Scientist: Let's begin with the two chains. The target is a DUF2147 domain-containing protein from Fusobacteriaceae, possibly just one domain of it: MKKYSIILFLVIVSQLFSKDPYVGYWEMPDGKVIIQIEKVNKEYVGYVRWLKDLTYPEGDPMEGIEQIDRKNPNSSLRKRKVMDLQVVGGLKLNKQGTSLVDGWIYDSWNGKKYYGSAKVIDDNTLSLKGSIDPWGVLGYSMKVKRVQLPK
The starting binder is a 71-residue minibinder: QFFFPFSSFQFIIFFFSSKLSEKGKKKLLKLFKKNGFLNPDGTLDLNEKNKPIILKFIKEVKKEDKEKKKQ

Computed backbone of the complex, before any changes:
């Protein structure tokens, strides 16, 4: 078998295992939410795909009702479910390819939209930063863990 | 679902800094960098020792910003 055939095969196999390190399912630190990050053209977006508590707990005014975007400042959007809600968007690779920048993060729990950025720490850990200012100075970073979506 | 534990102090800083000119905002950020007030992730370190100094810098930059507008 020629050396070039083995090299081509190894290149093809390596391409099949290459994947975007930002794409996948990411569990929030409290274990209550899993988001799916996807790449659409040059933009990275994120959707709620799993909730530990699908419905509001005992003591809540909406006890037993599936969680909705009830804190949204736009009243016409309040009926949309938290399940499958877009909570991350606008993220793009910086020029160096070292992080995702210039995005937004929406927290349906308080109805607030924050400036967002993200950086892969390792294969299974993403640092997700939300800030109230566009420079990321008045913010917090959280580490989210890569998971598989529960069946 | 995201837990960002933003304090009222961060919102106070944002409110007053947002009233600064773009030059004033850049000067304030430069002061934070110079004094080691930024965490490795670029966020402001809000420990109790830093808070009064942060407020002092905001006040100083705000005064300079107002004086430049009169020129």
């Amino acid at each position: 078998m020629k050396k070039y055939s083995i090299i081509l095969f190894l290149v093809i196999v390596s391409q099949l295992f290459s994947k975007d390190p930002y794409v996948g399912y990411w569990e929030m630190p409290d274990g209550k939410v899993i988001i799916q990050i996807e790449k659409v053209n040059k933009e990275y977006v994120g959707y709620v795909r799993w909730l530990k508590d699908l419905t509001y707990p005992e003591g809540d005014p909406m006890e037993g009702i599936e969680q909705i975007d009830r804190k949204n400042p736009n009243s016409s959007l309040r009926k949309r479910k938290v399940m499958d809600l877009q909570v991350v968007g606008g993220l793009k690779l910086n020029k160096q390819g070292t992080s995702l920048v210039d995005g937004w993060i929406y927290d349906s729990w308080n109805g607030k939209k924050y400036y967002g950025s993200a950086k892969v720490i390792d294969d299974n850990t993403l640092s997700l930063k939300g800030s109230i200012d566009p420079w990321g100075v008045l913010g917090y970073s959280m580490k989210v863990k890569r998971v598989q979506l529960p069946k | 679902q995201f837990f960002f534990p933003f304090s009222s102090f961060q919102f106070i800083i944002f409110f007053f800094s947002s009233k600064l000119s773009e030059k004033g905002k850049k000067k304030l950020l430069k002061l934070f960098k110079k004094n080691g007030f930024l965490n490795p992730d670029g966020t402001l370190d809000l420990n109790e020792k830093n808070k009064p100094i942060i407020l002092k810098f905001i006040k100083e930059v705000k005064k300079e910003d107002k004086e430049k507008k009169k020129q």

Colleague: The site on the target combines strands and loops. The strands supply Val33, Leu51, Ile105 to Asp107, Tyr114, Leu128 to Gly130 and Gly139 to Met142. The loops add Met28, Asp30, Trp109, Ile132, Asp133 and the stretch from Trp135 to Leu138. It is largely greasy and aromatic, with a few charges. The binder meets it with a phenylalanine-rich first loop, two helices and a later loop around Asp41 to Leu44. Every structure here, and every call of stronger or weaker, is computed; no measurement has confirmed any of them.

Scientist: The first candidate carries L29I and G42K. Leu29, in the binder's second helix, only grazes the target's Val137, and Gly42, in the later loop, skims Lys129, Gly136 and Val137. How do these mutations compare with the incumbent, the starting design?

Colleague: The candidate probably underperforms it, so the incumbent stays. Ile29 actually gains contact with Trp135 and Val137, while Lys42 touches what glycine did. Elsewhere, the binder's Pro5 loses its backbone hydrogen bond to Tyr140, which may be part of the cost.

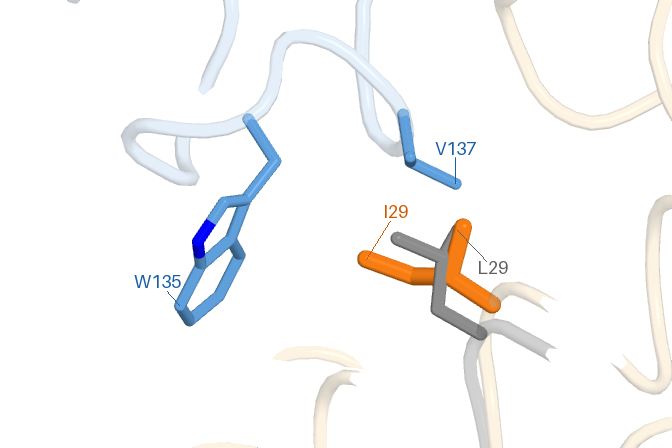
Close-up of L29I near the target's Trp135 and Val137, with the old side chain in gray, the new one in orange and the target's residues in blue. The close-ups each come from a single predicted structure, whose polar contacts are dashed; the description keeps to bonds found in a majority of the models.

Scientist: Next, F2S with F6Y, both in the first loop. Phe2 nestles among Met28, Val87, Ile105, Tyr106, Asp107, Leu128 and Met142; Phe6 lies against Tyr114, Ser131, Ile132, Gly139 and Tyr140. Is this variant predicted to be an improvement?

Colleague: No, a large step backward, and the incumbent stays. The model can't place the variant reliably, so there are no new contacts to read. Serine is small and polar, so it probably can't replace a ring in such a greasy spot, but the two mutations aren't separated.

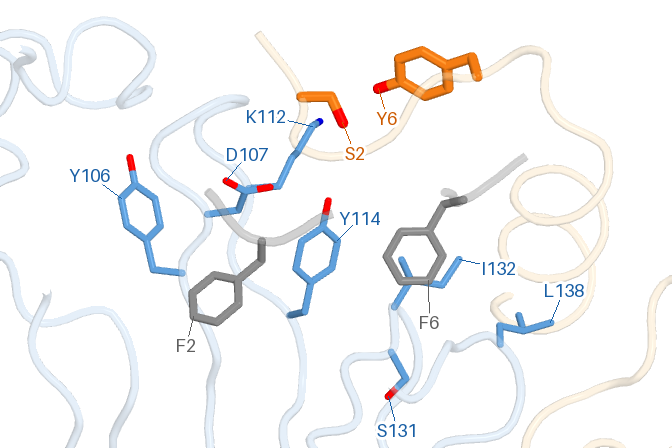
Close-up of F2S and F6Y, the variant laid onto the earlier design's pose, with target residues including Tyr106, Asp107, Tyr114 and Ile132.

Scientist: Then F14Y and T43S. Phe14, in the first helix, rests on Ile132, Asp133 and Leu138. Thr43, in the later loop, touches Lys129 and Gly139. Better, worse or a tie?

Colleague: A predicted tie, so the incumbent stays. Tyr14 keeps all three contacts, plausibly because it keeps the aromatic ring. Ser43 holds Gly139 but lets go of Lys129. Nearby, the binder's Gln10 gains a hydrogen bond to Tyr140, while Leu44 loses Leu138.

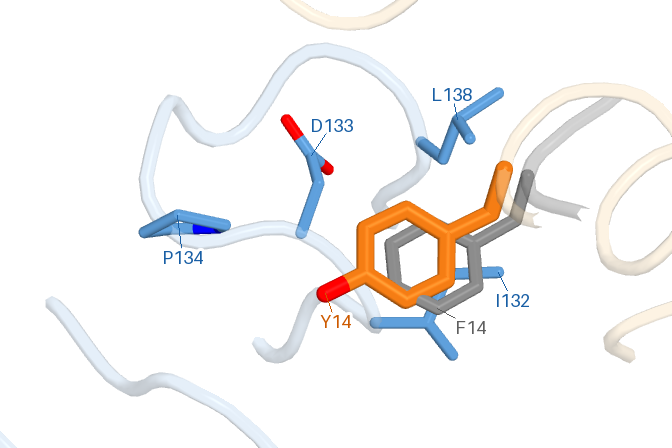
Close-up of F14Y with the target's Ile132, Asp133, Pro134 and Leu138.

Scientist: Now the second helix again: K25L and L29V. Lys25 lies along Trp135, and Leu29 still only grazes Val137. Is this candidate a stronger or weaker binder than the incumbent?

Colleague: Stronger, by prediction, so it becomes the new incumbent with both mutations. Leu25 reaches Asp133 as well as Trp135, and Val29 now sits against Trp135 and Val137. Apolar side chains probably suit the tryptophan's greasy face. The gain belongs to the pair, and it comes despite Phe6 losing Ser131 and Ile132.

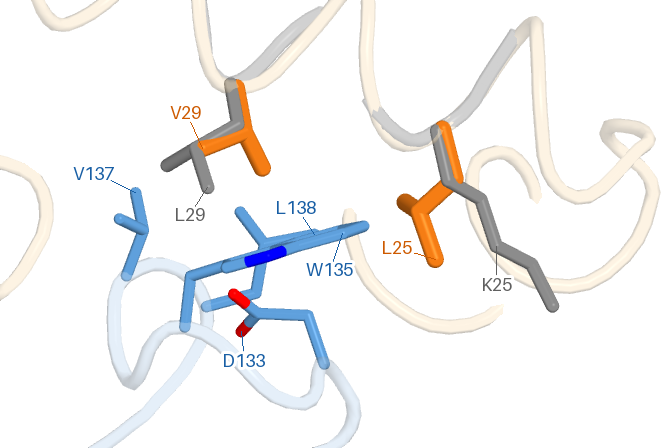
Close-up of K25L and L29V, the old binder laid onto the new pose, with the target's Asp133, Trp135, Val137 and Leu138.

Scientist: On that background come F2N, P5S, F6M and V29M. In the new model Phe2 leans on Trp109, Pro5 on Tyr140, Phe6 on Tyr114, Gly139 and Tyr140, and Val29 on Trp135 and Val137. Does the set hurt binding?

Colleague: Yes, the predicted loss is large, and the incumbent stays. Asn2 skims Asp30 and Asp107, Ser5 holds nothing steadily, and Met6 only brushes Tyr114. Met29 trades Trp135 for Leu138. The first loop seems to lose most of its apolar grip, though no single mutation can be blamed.

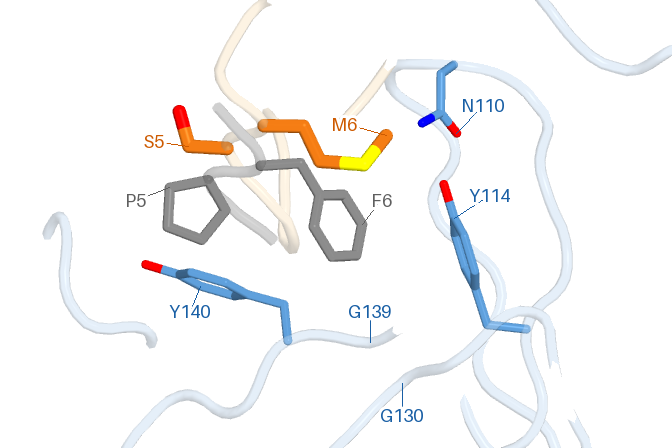
Close-up of P5S and F6M with the target's Asn110, Tyr114, Gly130, Gly139 and Tyr140.

Scientist: Another set of four: F3R, P5S, K26F and V29W. Phe3, in the first loop, touches Met28, Val33, Val87, Tyr106 and Asp107, and its backbone hydrogen-bonds to Asp107. Pro5 meets Tyr140, Lys26 in the second helix meets Trp135, and Val29 meets Trp135 and Val137. How does it compare?

Colleague: It probably underperforms the incumbent by a wide margin, so nothing carries forward. Arg3 rests on Trp109 instead, Ser5 and Phe26 find no lasting partner, and Trp29 keeps both of valine's contacts. A charged arginine may be a poor stand-in for phenylalanine among those apolar neighbors, but the set is tested only as a whole.

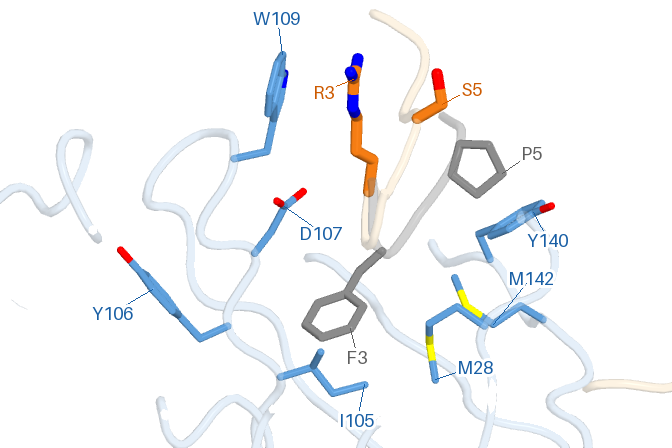
Close-up of F3R and P5S with target residues including Met28, Asp107, Trp109 and Tyr140.

Scientist: Next, F4L, S17V, K30D and L46V. Phe4, in the first loop, contacts Ile105, Tyr114, Lys129, Gly130, Tyr140 and Met142. Ser17, in the first helix, skims Ile132 and Leu138. Lys30, in the second helix, and Leu46, in a loop, have no steady contact. Is an improvement predicted?

Colleague: Yes, an improvement, and all four mutations enter the incumbent. Leu4 touches fewer residues, namely Tyr114, Gly130 and Met142, but its backbone now hydrogen-bonds to Asp107. Perhaps the smaller side chain lets the loop settle closer. The other three positions contact the target no more than before, and the credit can't be divided.

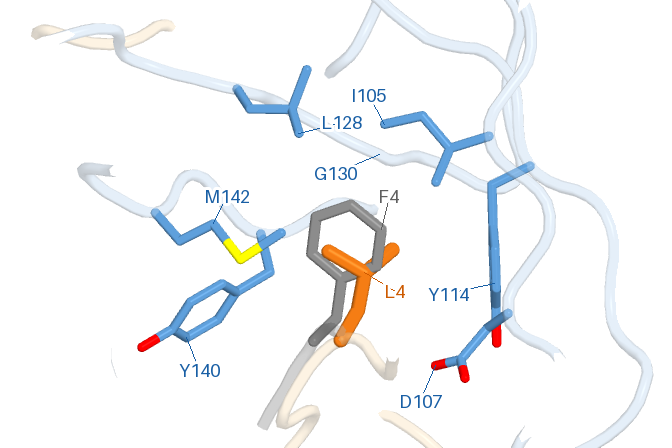
Close-up of F4L with target residues including Ile105, Asp107, Tyr114, Gly130 and Met142.

Scientist: Now L25K, which puts the original lysine back, with L38G. Leu25 sits against Asp133 and Trp135; Leu38, in the loop after the second helix, covers Val137. Better, worse or a tie?

Colleague: Worse, and by a lot in the prediction; the incumbent stays. Lys25 merely grazes Trp135, and Gly38 has no steady contact. Glycine has no side chain to cover Val137, so an apolar patch is probably left bare. How much each mutation costs is unknown.

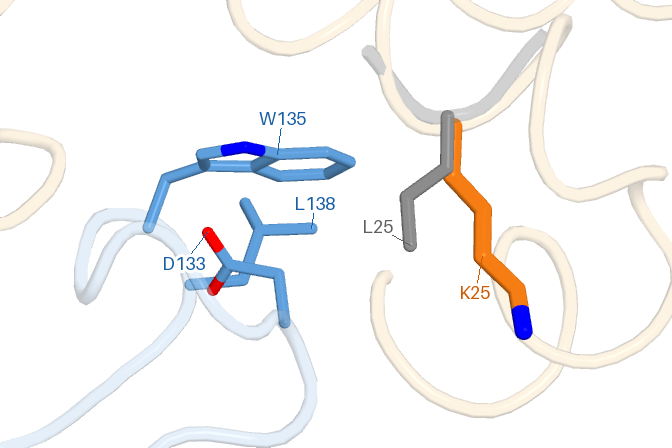
Close-up of L25K with the target's Asp133, Trp135 and Leu138.

Scientist: Back to the first loop with Q1K and P5L. Gln1 rests on Trp109 and Pro5 on Tyr140. Stronger or weaker than the incumbent?

Colleague: Weaker, according to the prediction, so the incumbent stays. Lys1 spreads into faint touches on Asp30, Val33, Asp107 and Trp109, while Leu5 keeps Tyr140. Between them, Leu4 loses both its backbone hydrogen bond to Asp107 and its contact with Met142. That disturbance may explain the drop better than anything at the mutated positions.

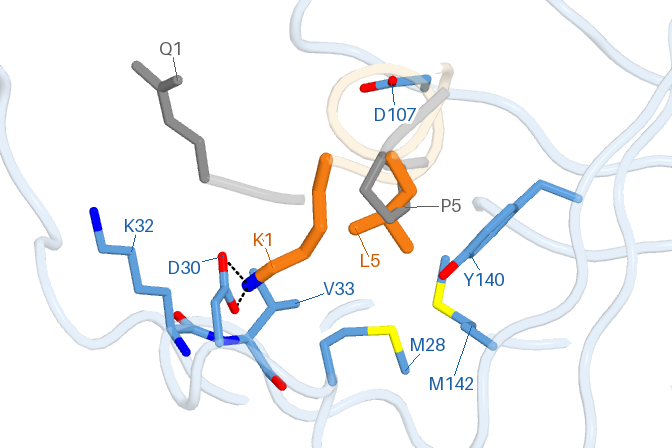
Close-up of Q1K and P5L, the old binder laid onto the new pose, with target residues including Asp30, Val33, Asp107 and Tyr140.

Scientist: What about F3M with F6V? Phe3 now touches Asp107 and Trp109 and keeps its backbone hydrogen bond to Asp107. Phe6 sits against Tyr114, Gly139 and Tyr140. Do they hurt binding?

Colleague: Yes, they are expected to hurt it, and the incumbent stays. Met3 keeps the backbone bond and Trp109. Val6 has no steady contact at all, probably because it is too small to fill phenylalanine's place. Gln10 also loses its hydrogen bond to the backbone of Gly139.

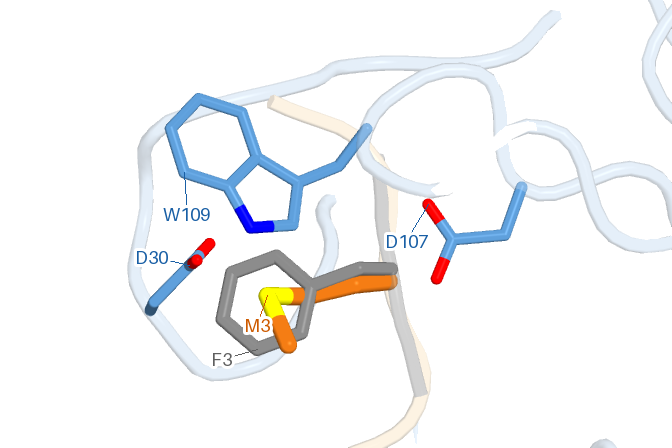
Close-up of F3M with the target's Asp30, Asp107 and Trp109.

Scientist: The next candidate has L4F, restoring the original residue, plus K26V, D41A and L44H. Leu4 has its backbone bond to Asp107 and touches Tyr114, Gly130 and Met142. Lys26 lies on Trp135. Asp41 bonds through its backbone to Lys129 and also hydrogen-bonds to Ser141. Leu44 pairs backbone to backbone with Val137 and covers Leu138. How does it fare?

Colleague: It probably falls far below the incumbent, which stays. The model offers no dependable placement, so the new contacts are unknown. One plausible factor is that alanine can't form hydrogen bonds through its side chain as aspartate can, but four changes at once hide the cause.

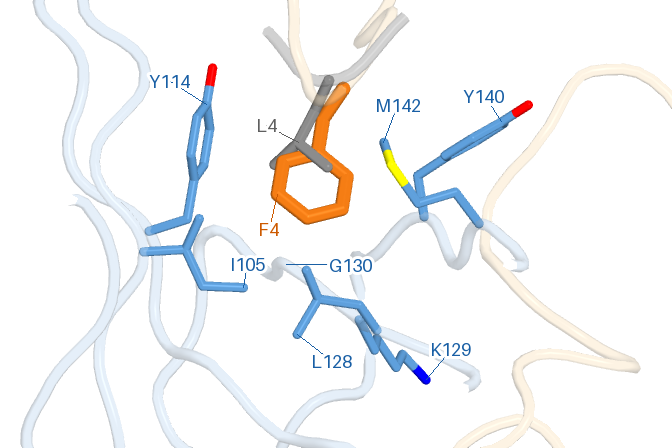
Close-up of L4F with target residues including Ile105, Tyr114, Gly130, Tyr140 and Met142.

Scientist: Then F6I, F14P, L38V and L44F. Phe6 has its usual three partners, Phe14 touches Ile132 and Leu138, Leu38 covers Val137, and Leu44 has the Val137 backbone pairing and Leu138. Is it predicted to improve on the incumbent?

Colleague: No, it's a big step backward, and the incumbent stays. Ile6 loses steady contact, Pro14 shifts to Tyr114 and Ile132, Val38 keeps Val137, and Phe44 touches Leu138 and Gly139 without the backbone pairing. Proline generally fits badly within a helix, which may contribute, but the effects are mixed together.

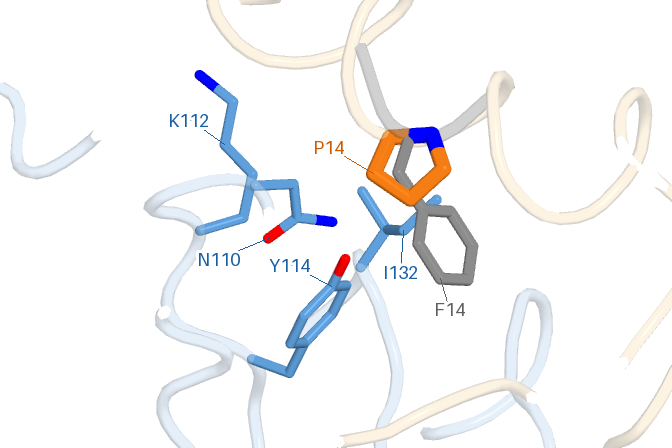
Close-up of F14P, the old binder laid onto the new pose, with the target's Asn110, Lys112, Tyr114 and Ile132.

Scientist: How about F2Y, F6Y, K26Q and F32L? In the incumbent, Phe2 sits among Met28, Ile105, Tyr106 and Met142 and pairs backbone to backbone with Trp109. Phe6 is as before, Lys26 lies on Trp135, and Phe32, in the second helix, rests on Leu138. Which tag does it get?

Colleague: Worse, with a large predicted drop, so the incumbent stays. Tyr2 touches only Trp109, Tyr6 nothing steadily, and Leu32 just grazes Val137 and Leu138. Gln26 keeps Trp135. Tyrosine's added hydroxyl may be unwelcome where phenylalanine was surrounded by apolar groups, though the company of other mutations leaves doubt.

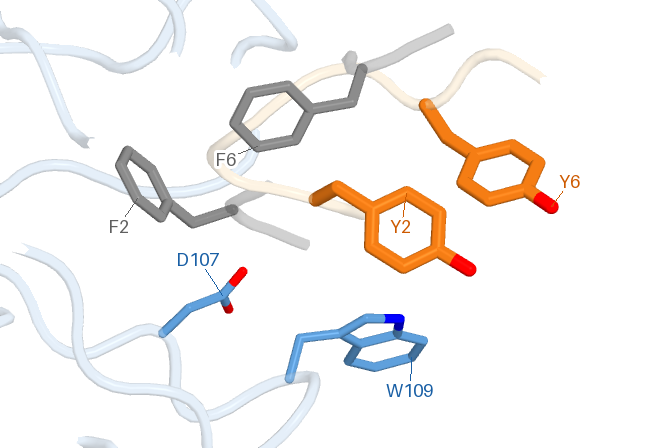
Close-up of F2Y and F6Y, the old binder laid onto the new pose, with the target's Asp107 and Trp109.

Scientist: And F2W, L25A, L38I and L44P? Phe2, Leu38 and Leu44 have the contacts we've described, and Leu25 sits on Asp133 and Trp135. Stronger or weaker?

Colleague: Much weaker, by prediction; the incumbent stays. The variant has no pose worth trusting, so its contacts can't explain the fall. Tryptophan is bulkier than phenylalanine and alanine much smaller than leucine, so a poor fit is plausible, but not assignable to one position.

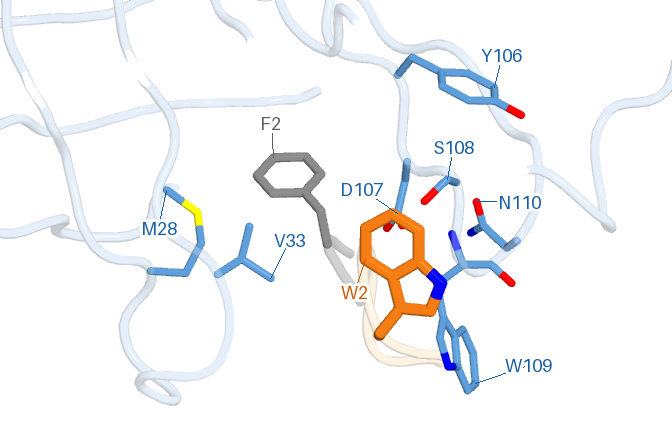
Close-up of F2W, the variant laid onto the earlier design's pose, with target residues including Met28, Tyr106, Asp107 and Trp109.

Scientist: A smaller change now: L4V and K26R. Leu4 has its backbone bond to Asp107 and its contacts with Tyr114, Gly130 and Met142; Lys26 has Trp135. Does this pair hurt binding?

Colleague: Yes, a plain loss is predicted, and the incumbent stays. Val4 touches only Tyr140, while Arg26 keeps Trp135. Valine is shorter than leucine, so it probably gives up reach at position 4.

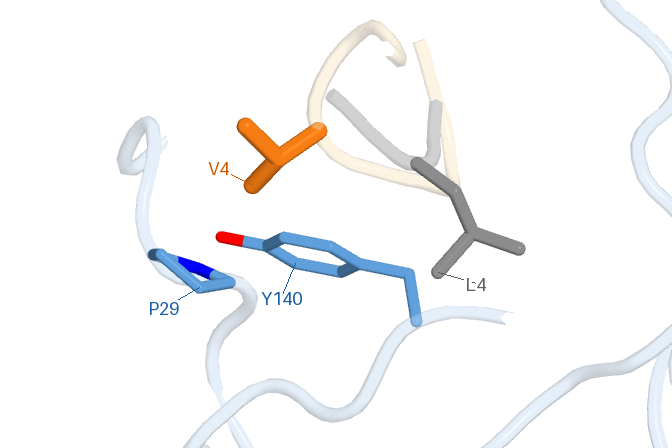
Close-up of L4V, the old binder laid onto the new pose, with the target's Pro29 and Tyr140.

Scientist: Last, I13N in the first helix and E22V in the second. Ile13 only grazes Leu138, and Glu22 only grazes Trp135. How does this candidate compare?

Colleague: It probably underperforms the incumbent badly. Asn13 loses the contact, Val22 still skims Trp135, and Phe6 lets go of Gly139 and Tyr140. A polar asparagine may suit that apolar spot poorly, but such slight original contacts don't account for so large a drop.

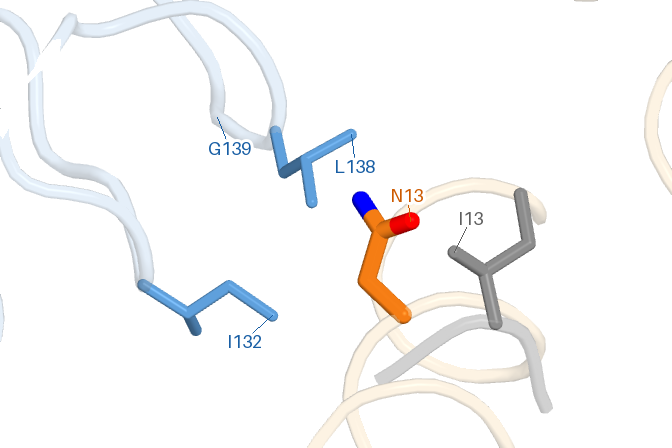
Close-up of I13N with the target's Ile132, Leu138 and Gly139.

Scientist: So which design ends up as the overall best?

Colleague: The one that took in F4L, S17V, K25L, L29V, K30D and L46V. It is predicted to be far better than the start, with a confidently modelled interface. Its sequence: QFFLPFSSFQFIIFFFVSKLSEKGLKKLVDLFKKNGFLNPDGTLDVNEKNKPIILKFIKEVKKEDKEKKKQ

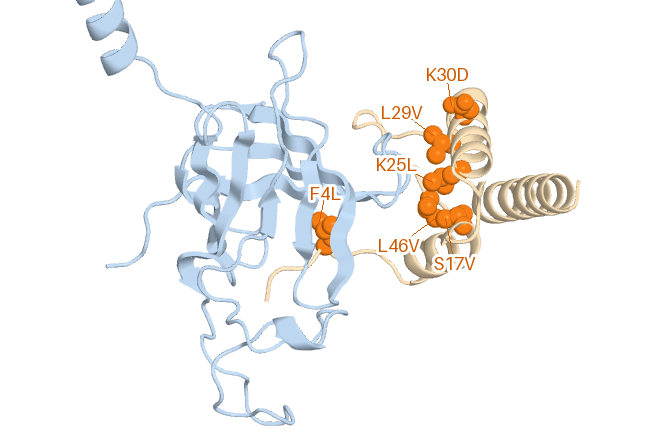
The whole final complex, with the target in pale blue, the binder in pale orange and the side chains that differ from the start as orange spheres.

Scientist: What does this target want from a binder, then?

Colleague: The predictions favor an apolar first loop. Position 2 wants phenylalanine, against Met28, Ile105, Tyr106 and Met142; serine, asparagine, tyrosine and tryptophan all appear in much weaker candidates. Position 6 also favors phenylalanine, against Tyr114, Gly139 and Tyr140; tyrosine, methionine, valine and isoleucine all coincide with losses. Leucine looks best at position 4, with phenylalanine and valine both in weaker designs. Proline at 5 and phenylalanine at 3 are worth keeping too.

Scientist: And beyond that loop?

Colleague: On the second helix, leucine at 25 and valine at 29 suit Trp135 and its neighbors, and lysine at 26 is best left alone. On the first helix, position 14 accepts phenylalanine or tyrosine, while proline looks risky. In the later loops, keep leucine at 38 and 44 and aspartate at 41; threonine or serine seems fine at 43.

Scientist: What should a designer avoid?

Colleague: Polar, charged or undersized side chains where the first loop meets greasy surface, and glycine over Val137. Most of these mutations were tried in groups, so the advice for any single position remains tentative.